# Designing a minibinder against a Saccharibacteria glutaredoxin

A site built largely from loops poses an awkward chemical problem: a binder has to cover exposed hydrophobic side chains without leaving the backbone amides and carbonyls between them short of hydrogen-bond partners. The target here was a glutaredoxin family protein from Candidatus Saccharibacteria bacterium, and the binder had 89 residues.

Target: MTTLYSSPDCAYCHMVREYLKKKKVHFKEYDISDNPKAFNWVKENAPVIATPVVDIDGKIIVGFDRQKIDAALAR

Starting binder: QVVERYRGSDIEMTIERNPPEKNGEESYTVELGPANPDDETFPGMAVLYFNKKDKNKLLRYLERLIKESKSKRVKKELREAYNIVKKIQ

A model of the two together, with the target as the first chain:
């Protein structure tokens, strides 16, 4: 399961969303600005409070990081 | 509300002070990304948040980006960004 944690007006979040679509990855997306559960998940599980945060089968990636996303997807 | 701005050859960072919390706690929003908006090779471009209690988490994250970077110029510019964040209260 792939999950994208995003915020409004986040250009880097748009980049991740489009990259996952290009790779034909099914994913859920949560906006941390209006979802307290999603915000708390990022606070507890990511190394820093940020958007985008991508969770690919438990691998947590901060920011748009193509190399790390590709590596997580290839596992 | 912009309190710091850094623009290097490869890295751009802007720090804004957020509106005060009800308890008076100060927090900041950091936009960290490539100086050239078309540069898709900068790893980890993100919008980040910190307050006084978790500023060290942001500093450690920046140290990790510095360590992981393969570019001497990106490392140098990330170190400058690090020092700017460190100086914020």
């Amino acid at each position: 399961m792939t999950t994208l944690y995003s915020s409004p007006d986040c250009a880097y979040c748009h980049m991740v969303r489009e990259y996952l679509k290009k790779k034909k990855v099914h994913f859920k997306e949560y906006d941390i600005s209006d979802n307290p559960k999603a915000f708390n998940w990022v606070k507890e599980n990511a190394p820093v409070i940020a958007t985008p945060v991508v969770d690919i089968d438990g691998k947590i990636i901060v920011g748009f990081d193509r190399q790390k996303i590709d590596a997580a997807l290839a596992r | 509300q912009v309190v710091e701005r850094y623009r290097g050859s490869d890295i751009e960072m802007t720090i804004e002070r957020n509106p005060p919390e009800k308890n008076g706690e100060e927090s900041y929003t950091v936009e960290l990304g490539p100086a050239n908006p078309d540069d898709e090779t900068f790893p980890g471009m993100a919008v980040l948040y910190f307050n006084k209690k978790d500023k060290n988490k942001l500093l450690r994250y920046l140290e990790r980006l510095i360590k992981e970077s393969k570019s001497k110029r990106v490392k140098k510019e990330l170190r400058e960004a690090y020092n700017i964040v460190k100086k914020i209260q």

All structures and outcomes were computed, with each edit judged by a prediction of the interface and nothing measured.

In the starting model, the binder's fourth strand paired with the backbone of target I49 and T51, and the preceding loop bonded to the backbone of target F64. Binder E40 and E68 formed salt bridges with target R66 and K68, respectively. Each step edited the reference, meaning the best design up to then. Residues below belong to the binder unless labelled as the target's.

## Step 1: Y61H

Y61, in the first helix, rested against target V48 and V62. Histidine there was predicted to be beneficial, and this design became the reference. The smaller ring kept both contacts, while E68 now lay near the like-charged target D65. Histidine may have fitted the valines more comfortably, but the contacts did not explain the gain.

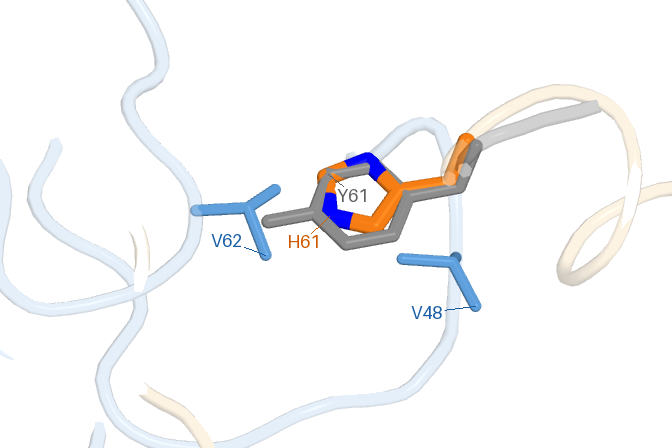
Y61H beside target V48 and V62, with the old side chain gray, the new one orange and target residues blue. Dashes in these pictures mark polar contacts in a single prediction; the text follows the consensus of the predictions, so the two can differ.

## Step 2: L32A+L48P

L32, in the third strand, only grazed target Y12, whereas L48, in the fourth, packed against target V48 and A50. Predicted binding was sharply reduced. The binder shifted, P48 made only glancing contacts, and E31 and M45 lost hold of target Y12. Proline lacks an amide hydrogen and suits strands poorly, so it may have distorted the pairing edge, although L32A could also have contributed.

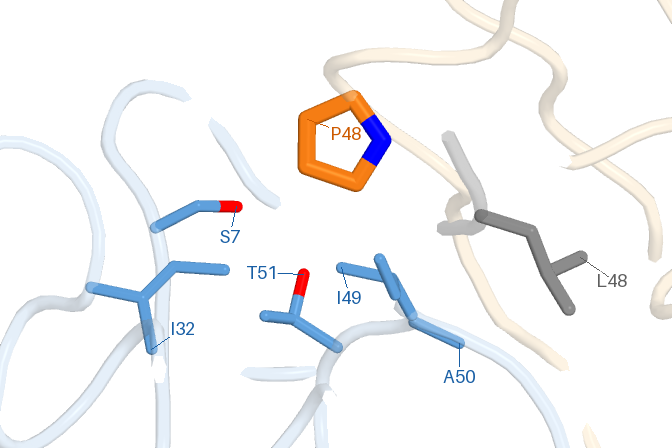
L48P near target I49, A50 and T51, with the old binder laid onto the new pose.

## Step 3: L48A

This edit alone shortened the leucine lying on target V48 and A50. The design ranked worse. Alanine scarcely reached the target, and packing also lapsed between M45 and target M15 and between V47 and target Y12. Leucine's bulk probably both covered the hydrophobic loop and steadied the strand.

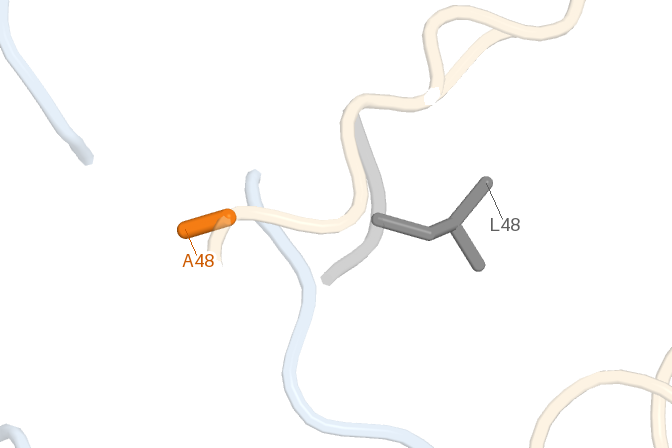
L48A, with the old binder laid onto the new pose.

## Step 4: E31A+M45L

E31, in the third strand, packed on target Y12 and hydrogen-bonded to it. The loop residue M45 touched target Y12, M15 and F64, and shared a backbone bond with the last. The pair was expected to reduce affinity greatly. A31 made no lasting contact, while L45 kept the backbone bond but packed only on target Y12. Poorer coverage of that tyrosine was one plausible cause, though neither edit was tested alone.

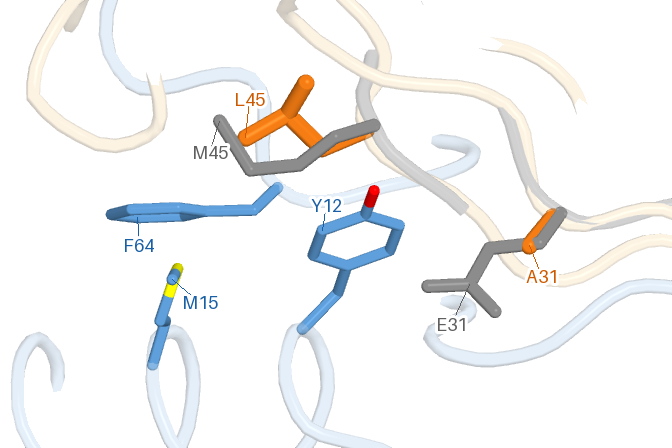
E31A+M45L with target Y12, M15 and F64.

## Step 5: M45F+Y49Q

M45 was changed along with Y49, a fourth-strand residue that lay over target I49 and A50 and bonded to the former's backbone. The combination was predicted to be deleterious. In a shifted pose, F45 moved to target V62, Q49 merely brushed target F39, and A46 replaced V47 as the backbone partner of target T51. The strand had apparently slipped out of register, perhaps pushed by the rigid phenyl ring or released by losing the tyrosine.

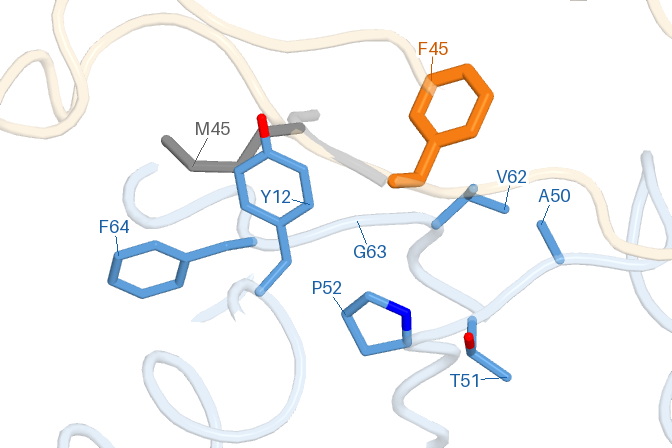
M45F among target Y12, T51, V62 and F64.

## Step 6: L32I

L32 had only marginal contact with target Y12. Its isomer ranked far worse. Isoleucine was just as peripheral, but V47 stopped packing on that tyrosine, and R64 settled against target P47. These small changes hardly explained so large a drop; branching near the backbone may have disturbed the binder's own packing.

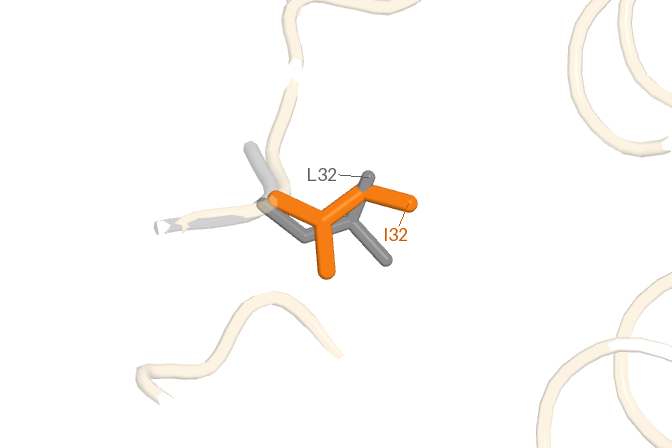
Close-up of L32I.

## Step 7: E31L+L32F

These neighbours both lay near target Y12, E31 bonded to it and L32 barely in reach. Predicted binding was essentially unchanged, and the reference stayed. L31 packed on the tyrosine without a hydrogen bond, and F32 remained marginal. As the pose moved, P34 met target Y12 and P43 met target G63, while M45 lost its backbone bond and some packing. Gains and losses seemed to cancel.

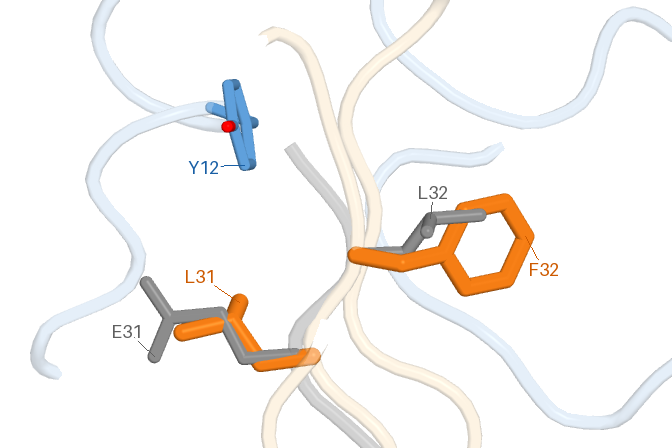
E31L+L32F beside target Y12.

## Step 8: F42Y

F42, in the loop before the fourth strand, lightly touched target F64. Adding a hydroxyl was predicted to be strongly deleterious. Y42 made no closer contact; P43 gained packing on target D65, and M45 lost target M15. The contacts gave no clear reason, though a polar group in a hydrophobic spot could have unsettled the loop.

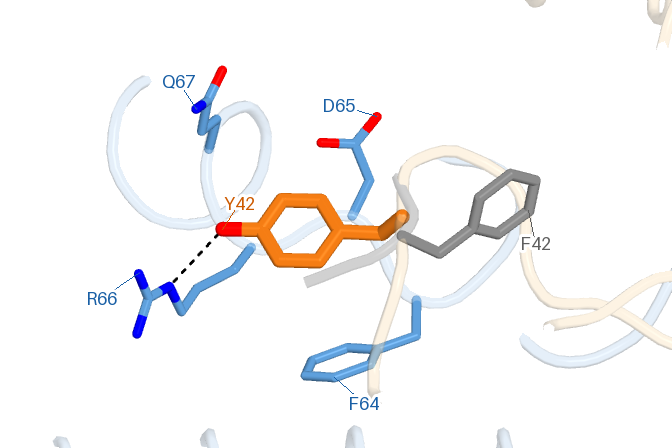
F42Y near target F64, D65, R66 and Q67.

## Step 9: K57E+R64W

Both positions were in the first helix, K57 just reaching target K43, P47 and V48, and R64 just reaching target P47. The design ranked much worse. Neither replacement engaged firmly, L48 came off target V48, and E31 lost its hydrogen bond. A carboxylate would be a poor partner for the target loop's carbonyls, but the bulky tryptophan may have shared responsibility.

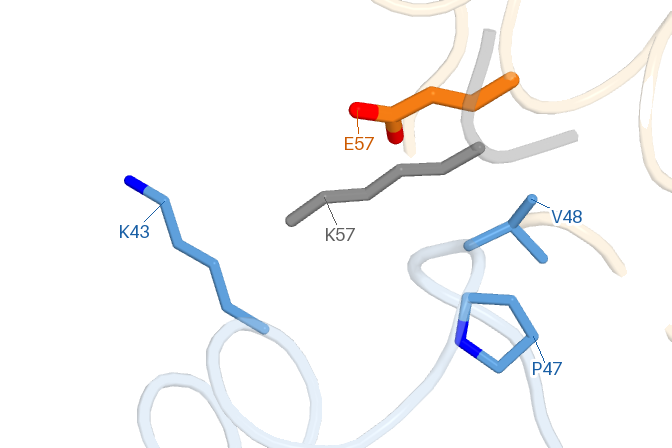
K57E near target K43, P47 and V48.

## Step 10: E31L+L32P

The bonded E31 and peripheral L32, both beside target Y12, were replaced again. Predicted binding fell steeply. L31 found no stable contact, P32 stayed marginal, and M45, V47 and L48 each lost packing. Because E31L had been tolerated alongside phenylalanine, proline disrupting the third strand was the likelier cause.

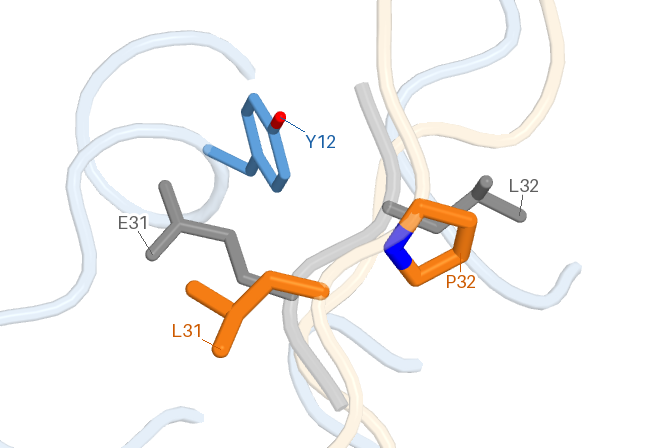
E31L+L32P beside target Y12.

## Step 11: G44Y+M45I

G44 and M45 each bonded to the backbone of target F64, with the methionine also lying on target Y12, M15 and F64. These edits were expected to weaken affinity considerably. Y44 packed on target V62, G63 and D65 and bonded to the valine's backbone, but gave up glycine's bond. I45 kept its own bond and still touched target Y12 and M15. The added packing possibly came at the cost of a loop shape that needed glycine.

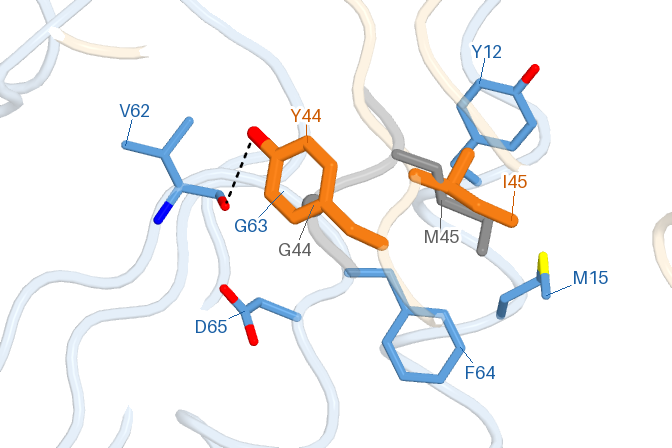
G44Y+M45I with target Y12, M15, V62, G63, F64 and D65.

## Step 12: G33I

G33, in the third strand, skimmed target Y12. Isoleucine ranked far below the reference. It added no real contact, while E31 left the tyrosine and G44 lost its backbone bond to target F64. There was probably no room for a branched side chain without displacing the neighbouring loop.

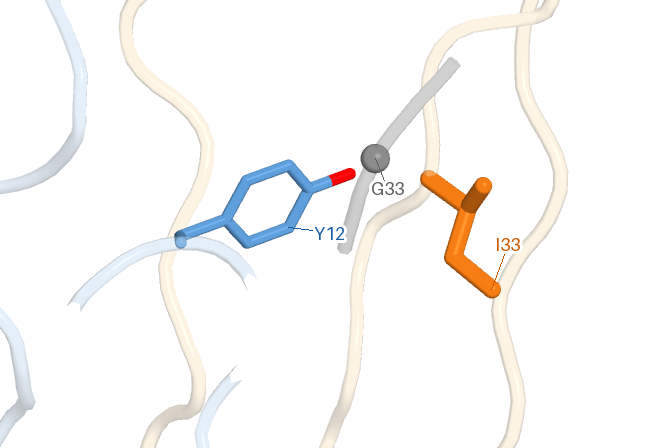
G33I near target Y12.

## Step 13: D54Y+K57R

In the first helix, D54 barely reached target I49, and K57 hovered near target K43, P47 and V48. Together the edits were expected to enhance affinity, and both were carried forward. Y54 packed against target K43 and I49, while R57 hydrogen-bonded to the backbone of target K43, A46 and P47. Arginine's guanidinium can serve several carbonyls where a helix ends, and an aromatic ring suits both isoleucine and the aliphatic stem of lysine. Either or both could have supplied the gain.

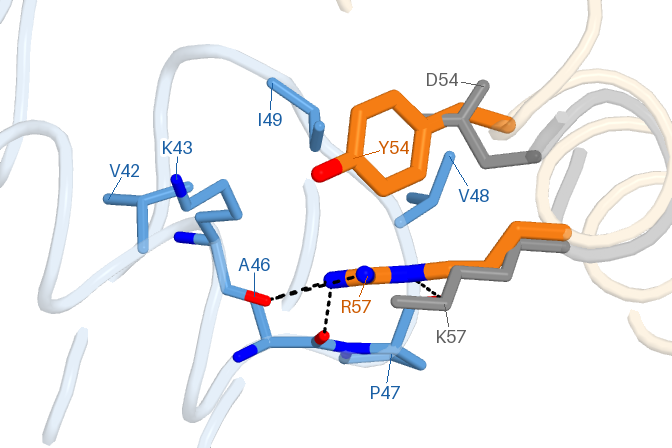
D54Y+K57R with target K43, A46, P47 and I49.

## Step 14: L32M+R57L

L32 still only brushed target Y12, and R57 held the backbone of target K43, A46 and P47. Predicted binding was greatly reduced. M32 remained peripheral, and L57, unable to donate side-chain hydrogen bonds, only grazed target P47 and V48. Abandoning those carbonyls was a likely cost, but step 6 had shown that position 32 could matter by itself.

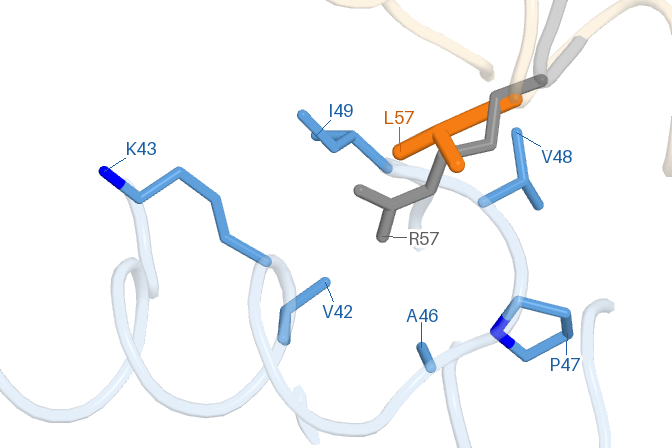
R57L near target K43, A46, P47 and V48.

## Step 15: P43A+M45A

P43 sat loosely by target F64 and D65, while M45 spanned target Y12, M15 and F64. The double alanine ranked better and became the reference. A43 packed on target D65, and A45 retained both contact with target Y12 and the backbone bond to target F64. Methionine's long reach was thus dispensable in this setting. Smaller residues, or release of proline's constraint, may have let the loop seat better.

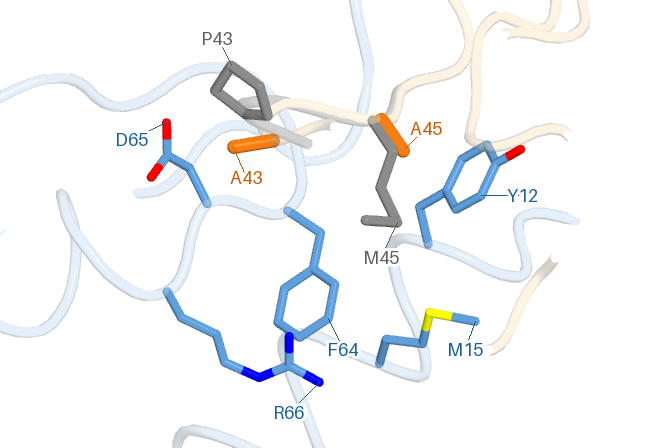
P43A+M45A with target Y12, M15, F64 and D65.

## Step 16: H61N+R64E

H61 lay against target V48 and V62, with R64 at the fringe of target P47. The pair was predicted to be highly deleterious. N61 kept only target V48, and E64 had no persistent contact. Asparagine was probably too small and polar to span the valines, though the charge reversal could also have hurt.

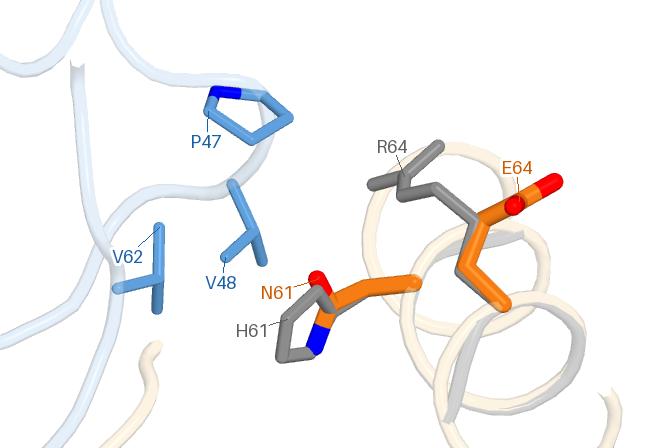
H61N+R64E with target P47, V48 and V62.

## Step 17: A45F+A46E

A45 touched target Y12 and bonded to target F64, while A46, in the fourth strand, sat loosely near target Y12, T51, P52 and G63. The design ranked far worse. The pose shifted as in step 5: F45 went to target V62, and E46 took over from V47 in bonding to target T51. L48 also left target V48 and A50. The repeat suggested that phenylalanine at 45 promoted the slip, although the glutamate's part was unresolved.

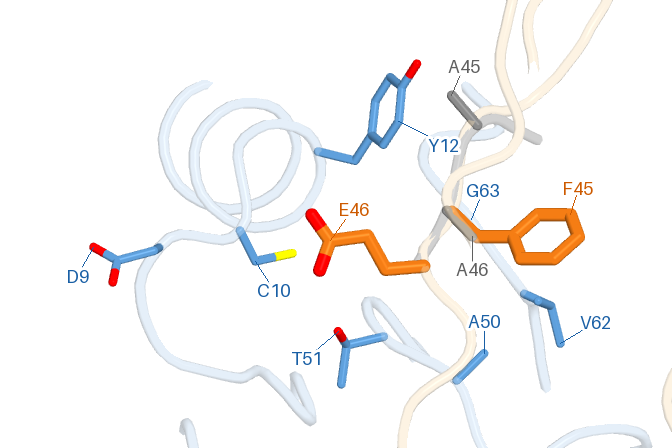
A45F+A46E among target Y12, T51, V62 and G63.

## The final design

The best design came from step 15 and carried P43A+M45A+D54Y+K57R+Y61H. It ranked far better than the start, and its interface was predicted with confidence.

Final binder: QVVERYRGSDIEMTIERNPPEKNGEESYTVELGPANPDDETFAGAAVLYFNKKYKNRLLRHLERLIKESKSKRVKKELREAYNIVKKIQ

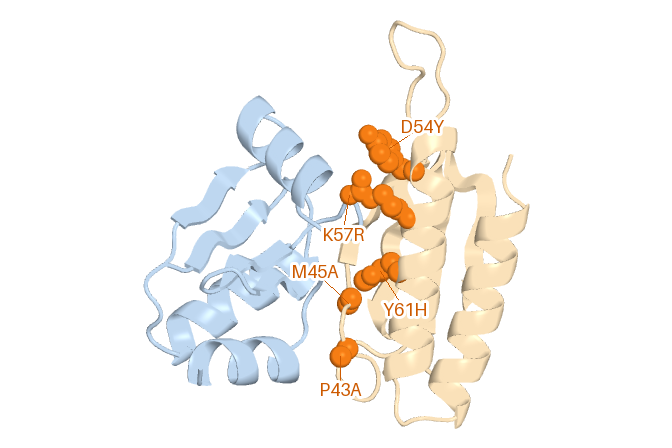
The final complex, target pale blue and binder pale orange, with side chains that differ from the start as orange spheres.

## What this target wants

The predictions favored a backbone-paired core: V47 and Y49 against target T51 and I49, and G44 and A45 against target F64. Small residues at 43 to 46 suited this arrangement. Every design with phenylalanine at 45 slipped register and ranked worse.

Around that core, they favored hydrophobic cover for target V48, A50 and I49 from L48, L58 and Y49, with histidine at 61 spanning target V48 and V62. An aromatic at 54 together with arginine at 57 suited the stretch from target K43 to I49, the arginine satisfying its backbone. E31 covered target Y12, without needing a hydrogen bond in the final model. E40 and E68 kept their salt bridges to target R66 and K68 but were never varied.

The predictions disfavored shortening L48, and designs with proline in the third or fourth strand or a bulky residue at 44 ranked far worse. So did those with L32I, G33I or F42Y, a warning that residues which hardly touch the target may still position the ones that do.